Minibinder design against a Cupin 2 barrel domain protein

The target is a Cupin 2 conserved barrel domain protein from Pseudomonadota, and the sequence used here may be just one domain of it. The site is a patch of strands and adjoining loops.

Target sequence: MPANDGKETGAGLPAGKSLFYDAARIAGLAEKVVVHQFNPNAVRHTRSLGDMAGLEDVGVHVVRVEPGRDTTEHHFHGQDEEFLFILSGRALATIGDDTFGVGPGDFMAFPKNSPAHSMHVPEDAKEDLVYLMGGTRSPIDVCTYPRLARRMYRVDGVKEYADLGDFRKV

Starting binder, 74 residues: SRLEEAKERVRRAKGGSPYNDVLRAFREVFLGVDEAEIERVVTDALFRLRDAKGQNFTAEEVVEEAYRLLKERR

Backbone model:
Amino acid sequence: MPANDGKETGAGLPAGKSLFYDAARIAGLAEKVVVHQFNPNAVRHTRSLGDMAGLEDVGVHVVRVEPGRDTTEHHFHGQDEEFLFILSGRALATIGDDTFGVGPGDFMAFPKNSPAHSMHVPEDAKEDLVYLMGGTRSPIDVCTYPRLARRMYRVDGVKEYADLGDFRKV
Amino acid sequence: SRLEEAKERVRRAKGGSPYNDVLRAFREVFLGVDEAEIERVVTDALFRLRDAKGQNFTAEEVVEEAYRLLKERR
């Protein structure tokens, strides 16, 4: 079963969903490898639980990131809110300019227009970083990448971006 | 001493990030030590303090622990 159903419904299947997915079923999901479009070192191995369960307004993922990798490009969202909870492994988290260690049981949440955030898994880490993450799926969201001076717009599922220097203030 | 020099640098940094302040101090004070080794001892120190104290530690404590780890590897 595809992790992302680009169609409104699955072919020949009811639009049903389970309220419970046990660990064995989750462990059996194929990981989707996603390389961030603006950061080639940001490589995620993702199981999309929300999509599997038919959640539309909230994304929920279990994400695995290998030693030496980033989890994303340093960013914040204008409309979407995000959270994450560390399940195993350790990482250096950066929020704004503050870098600190995170590990199992830690929780971070990012309201609209939070300071920019990202994590890095040390190259000599002894295990992968694994975390549960979730976030809203607003109809419109603006994602700002301050280190790149770049802004990405998601409107009706279409992602487009421009450099901040190309905008004019009114 | 090198330890006291590093501690003074983090005191003056006025930063909000023990990791970044200590990393910079070690790079400036421990000339000739491999950059990757500095990163390893500062990162290891950070996680050792986190294990012992959660988030309740200072940049100076990270300096002291990182220095101890650096000495152990020499």

On the target, A91, L92, D98 through V102, and D106 lie in strands, while R90, D97, G103, P122 and D124 lie in loops. The starting binder meets this surface with helices 2 and 3 and a loop. All structures and changes in binding described here are computed from modelled complexes, and none is measured. Each candidate carries one or more replacements in the parent sequence, meaning the best binder so far, and is compared with it.

1. F47W enlarges a helix 3 side chain that rests on target R90, A91 and G101. Predicted affinity decreases sharply, and the candidate has no reliable placement on the target. The larger indole ring may not fit where the phenyl ring sits.

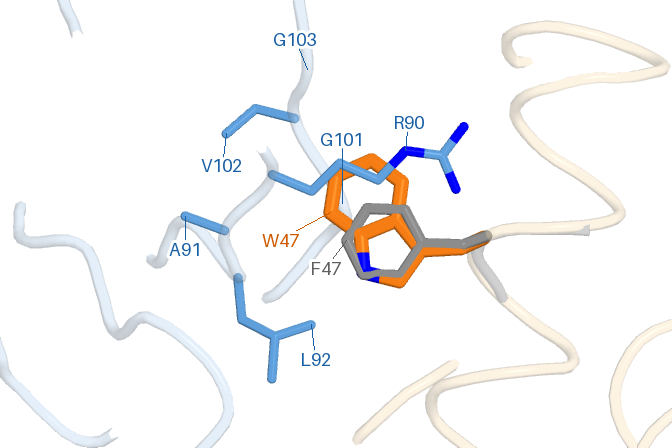
F47W on the parent's pose near target R90, A91 and G101, with the old side chain gray, the new one orange and target residues blue. Throughout, dashed lines are the polar contacts of just the one model drawn; some don't hold up in repeat predictions, and the text doesn't count them.

2. D34E lengthens an acidic loop residue that has no lasting contact with the target. Computed binding is essentially unchanged. Glutamate makes no steady contact either, as might be expected when the same charge is kept away from the interface.

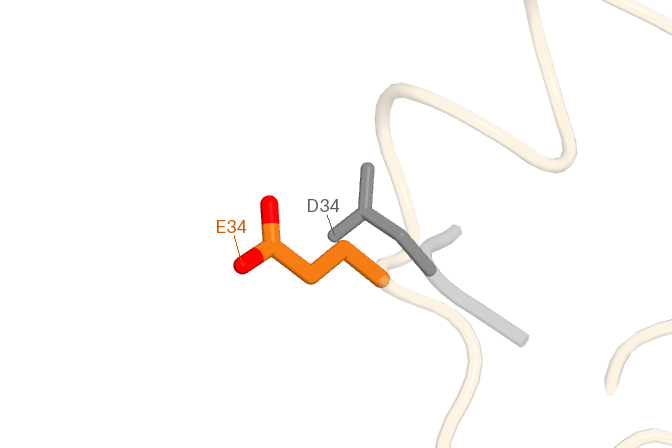
D34E, with no target residue near enough to show.

3. F47L+R50Q alters two helix 3 residues. Binder F47 lies against target R90, A91 and G101. Binder R50, near the like-charged target R90, touches G101 and V102, hydrogen-bonds to the G101 backbone and forms a salt bridge with D106. Computed binding goes down steeply, and no dependable complex emerges. Losing the ring, the positive charge or both could be responsible.

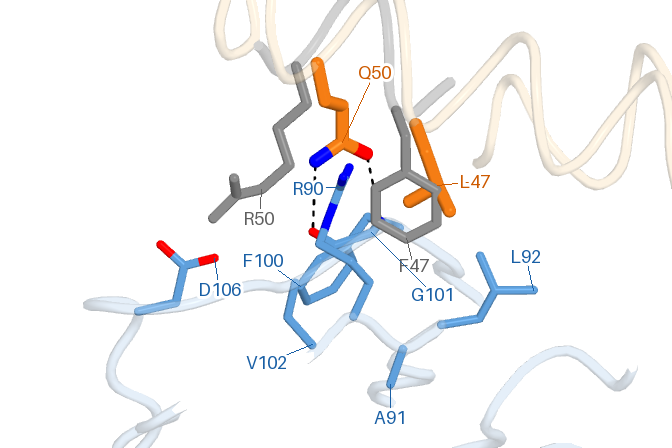
F47L+R50Q with target R90, A91, G101, V102 and D106.

4. N20G removes a helix 2 side chain that hydrogen-bonds to the backbone of target D97. The result is a large decrease in predicted affinity, with the binder's position left uncertain. Glycine offers no polar side chain and may also loosen the helix.

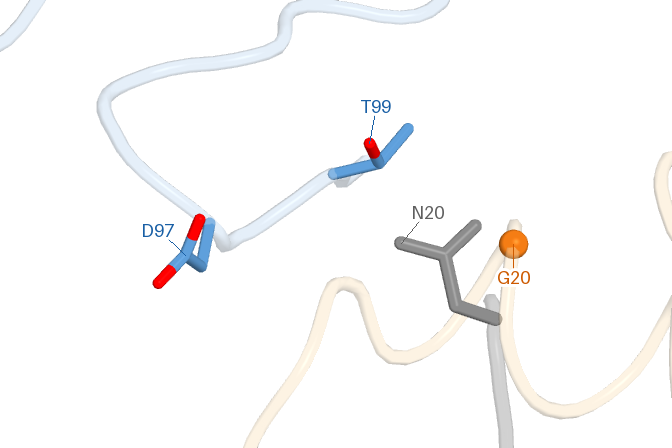
N20G beside target D97 and T99.

5. V22A trims a helix 2 residue with no steady target contact. Predicted affinity increases, and this candidate becomes the parent sequence. A22 also stays off the target, but binder N20 gains a hydrogen bond to the target T99 backbone, while binder L46 leaves target F100. The benefit is probably indirect, perhaps because alanine favors the helix or lets it settle differently.

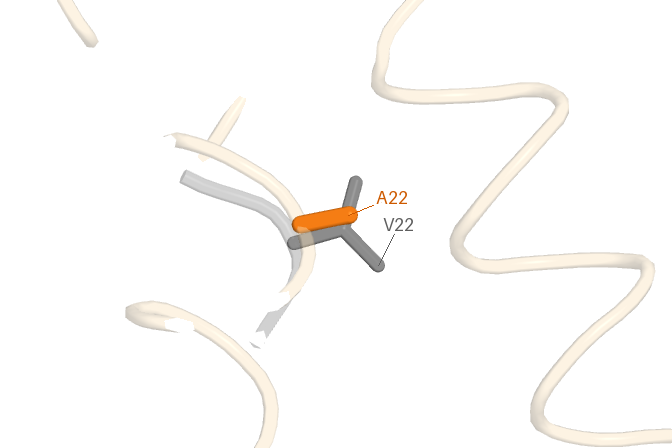
V22A, with no target residue close enough to draw.

6. R50K swaps the basic helix 3 residue that touches target V102, bonds to the G101 backbone and pairs with D106. Computed binding goes up, so K50 joins A22 in the parent sequence. Lysine keeps those interactions and also lies against target G101. Its slimmer tip may fit the strand better while still answering the acidic charge.

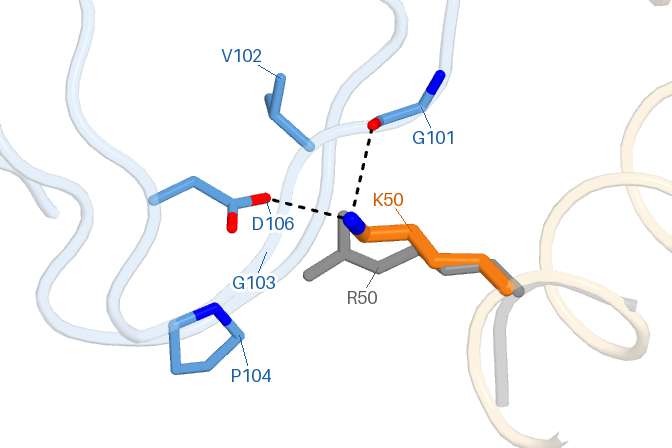
R50K next to target G101, V102 and D106.

7. Y19M+K50T replaces the helix 2 tyrosine lying on target L92 and T99, along with the lysine that engages target G101, V102 and D106. Predicted affinity decreases greatly, and the binder cannot be placed with confidence. Threonine is short and uncharged, and methionine lacks a flat ring, so either replacement could account for the loss.

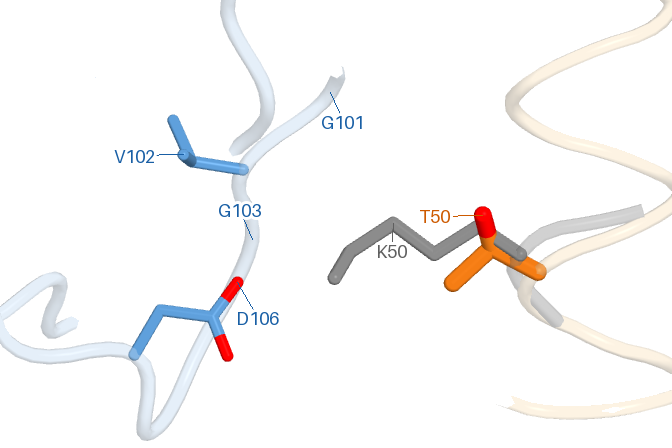
K50T on the parent's pose, with target G101, V102 and D106.

8. K50R+D51E changes neighbors on helix 3: the lysine at target G101, V102 and D106, and the aspartate that forms a salt bridge with target R90. Computed binding goes down markedly. Arginine retains target V102 and D106, but both it and binder Q55 lack the parent's hydrogen bonds to the G101 backbone, and E51 finds no steady partner. Arginine has already fared worse than lysine here, and the broken R90 bridge probably adds to the cost, although D51E is not tested alone.

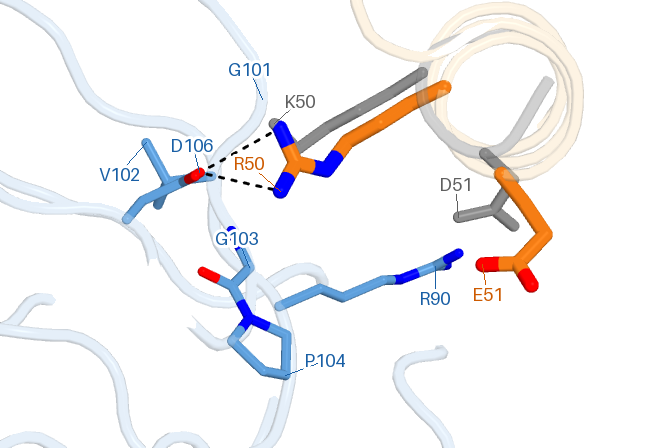
K50R+D51E among target R90, G101, V102 and D106.

9. F47S puts a small polar residue in place of the helix 3 ring, which in this parent covers target R90, A91, L92 and G101. Predicted affinity decreases heavily, with no trustworthy bound arrangement. Serine presumably leaves too much of that surface uncovered.

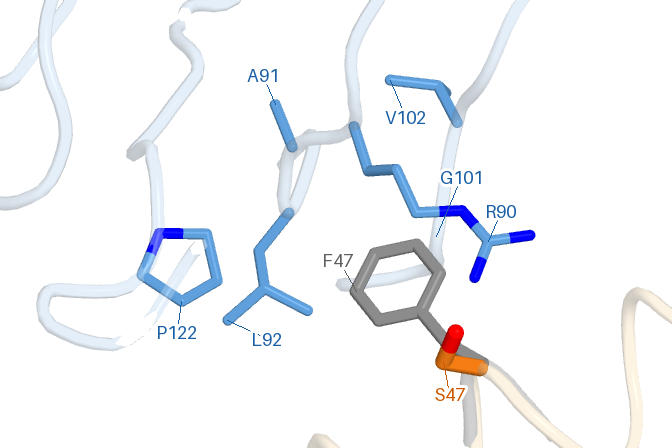
F47S on the parent's pose, with target R90, A91, L92 and G101.

10. D44E extends a helix 3 acid that has no consistent target contact in the parent sequence. Computed binding stays about level, and the replacement is not kept. Glutamate only grazes target R90, apparently too lightly for the opposite charges to help.

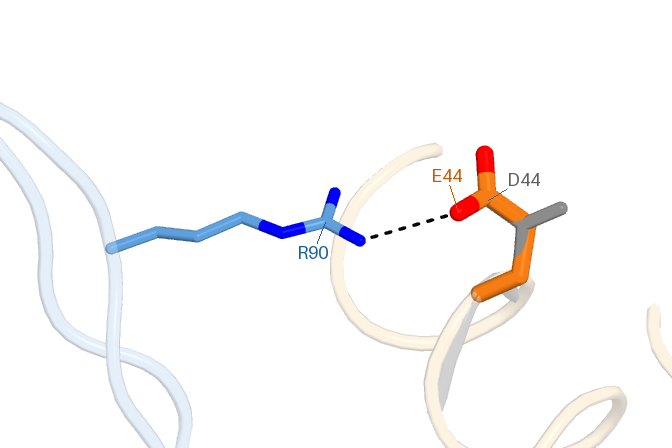
D44E near target R90.

11. V63A shrinks a helix 4 residue that makes no regular contact with the target. Predicted affinity hardly moves. Alanine is likewise out of contact, and the binder's fold seems to tolerate the smaller side chain.

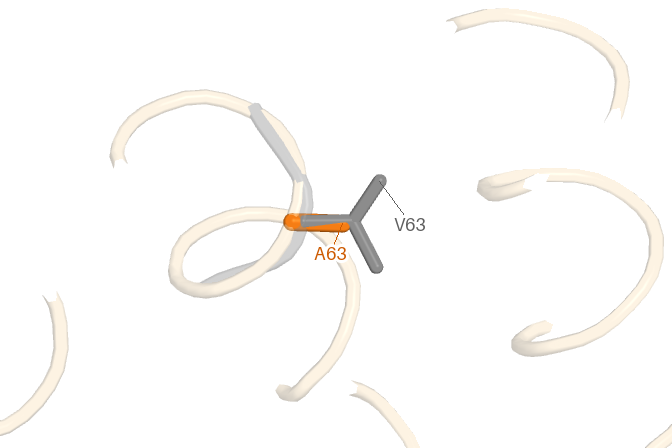
V63A, with no target residue within drawing range.

12. E39K reverses the charge of a helix 3 residue without a steady target partner. There is no appreciable change in computed binding. Lysine finds no partner either, which suggests that positive charge must be well placed to benefit from the site's acidic residues.

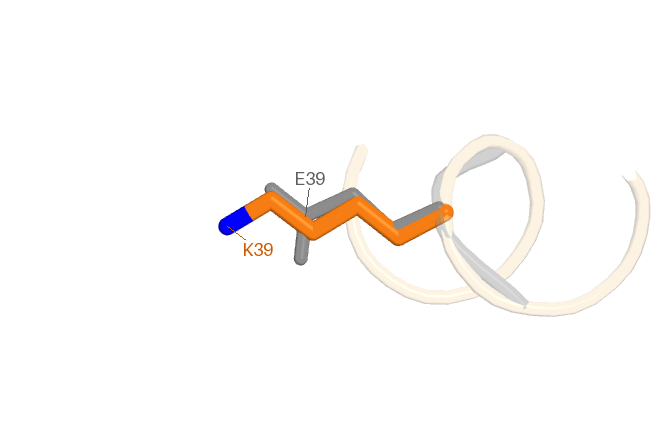
E39K, with no target residue close enough to appear.

13. Y19H puts a smaller, more polar ring at the helix 2 position that rests on target L92 and T99. Predicted affinity decreases. Histidine touches the same residues, so the contacts alone do not explain the drop. It may cover the nonpolar leucine less well than tyrosine does.

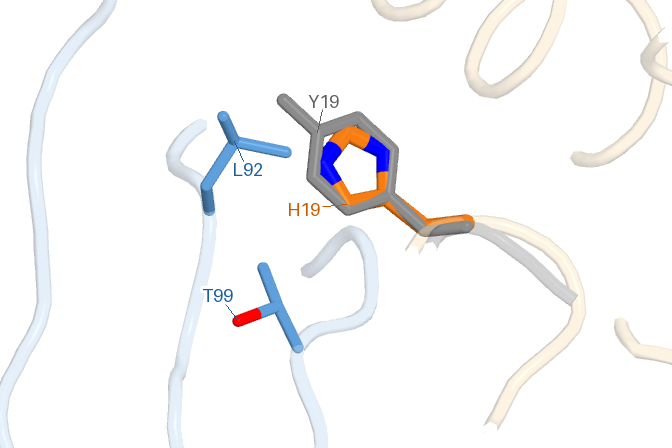
Y19H with target L92 and T99.

14. T43L enlarges a helix 3 residue that sits against target L92 and P122. Computed binding goes down. Leucine keeps both contacts, but binder F47 loses touch with target A91 and L92. The added bulk may displace the phenylalanine, which lies one helical turn away.

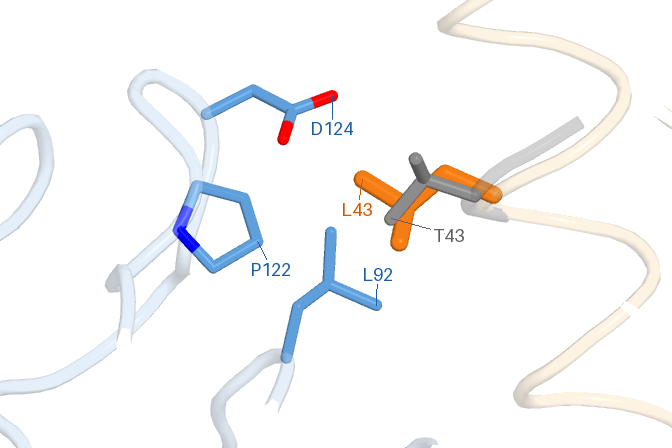
T43L beside target L92, P122 and D124.

15. S17A+R40S changes a loop residue and a helix 3 residue. Binder S17 touches target D98, bonds to it through its own backbone and also bonds to the T99 backbone, while binder R40 leans on target D124. Predicted affinity increases, and both replacements enter the parent sequence. A17 still touches target D98 but lacks the hydrogen bonds, and S40 makes a new one to target D124. Binder N20 and Q55 lose their bonds to the backbones of target D97 and G101, respectively. The D124 bond may outweigh these losses, but the effects of the two replacements cannot be separated.

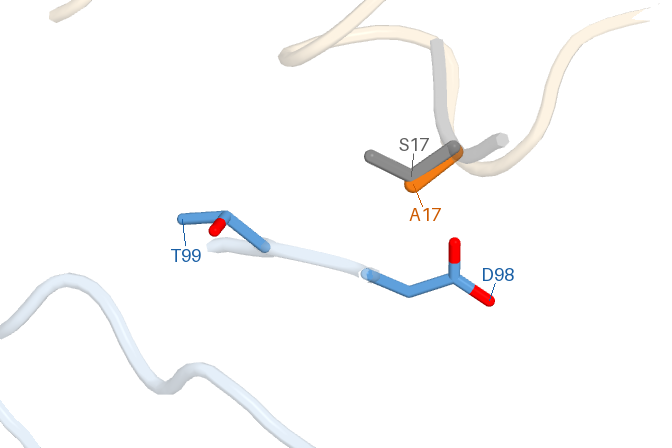
S17A next to target D98 and T99.

16. A17L+F47M enlarges the loop residue on target D98 and substitutes a flexible chain for the helix 3 ring on target R90, A91 and G101. Computed binding goes down by a wide margin. Both positions keep their contacts, and M47 adds target L92. Binder N20 regains its bond to target D97 and binder L46 returns to target F100, but binder K50 loses its bond to the target G101 backbone. These contacts explain so large a drop poorly. The lost bond, the missing ring or bulk at position 17 could each contribute.

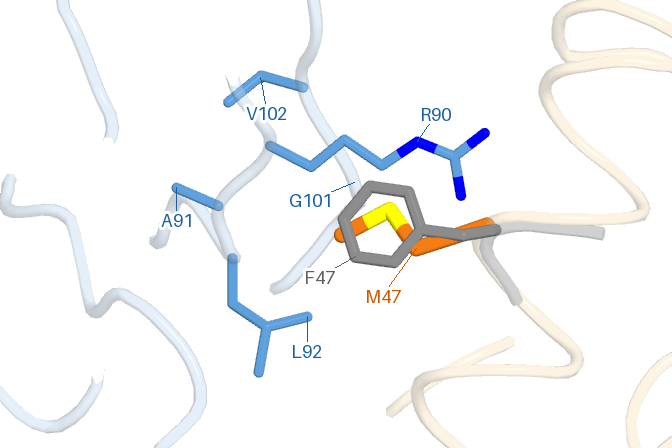
F47M with target R90, A91, L92 and G101.

The best design is candidate 15, which carries S17A+V22A+R40S+R50K relative to the start. Its predicted affinity is far higher than the starting binder's, and its interface is modelled with confidence.

Final sequence: SRLEEAKERVRRAKGGAPYNDALRAFREVFLGVDEAEIESVVTDALFRLKDAKGQNFTAEEVVEEAYRLLKERR

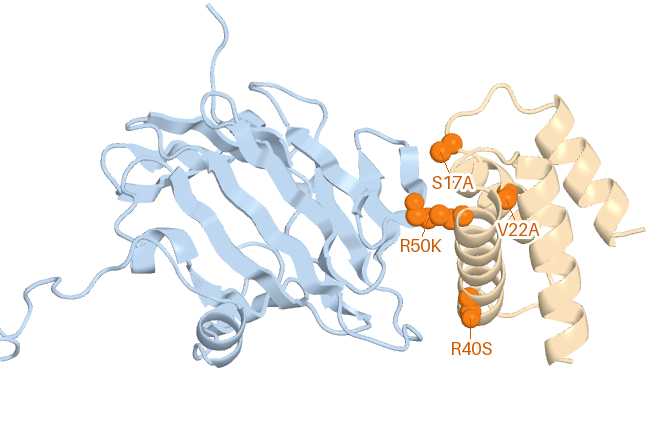
The whole final complex, with the target pale blue, the binder pale orange and side chains that differ from the start as orange spheres.

Against this target, the predictions favor two aromatic side chains on the binder: phenylalanine at 47 over target R90, A91 and G101, and tyrosine at 19 over target L92 and T99. A compact threonine at 43 suits target L92 and P122. Around these they favor well-placed polar groups: lysine at 50 for target D106 and the G101 backbone, aspartate at 51 for target R90, and asparagine at 20 for the target T99 backbone. Alanine at 22 appears to help indirectly. Alanine at 17, by target D98, and serine at 40, by target D124, are supported only as a pair.

The predictions argue against tryptophan or serine at binder position 47, glycine at 20, histidine at 19 and leucine at 43. Leucine or methionine at 47, a neutral residue at 50, glutamate at 51, methionine at 19 and leucine at 17 also call for caution, though each appears only alongside another replacement. The replacements tried at 34, 39, 44 and 63 make little difference to computed binding.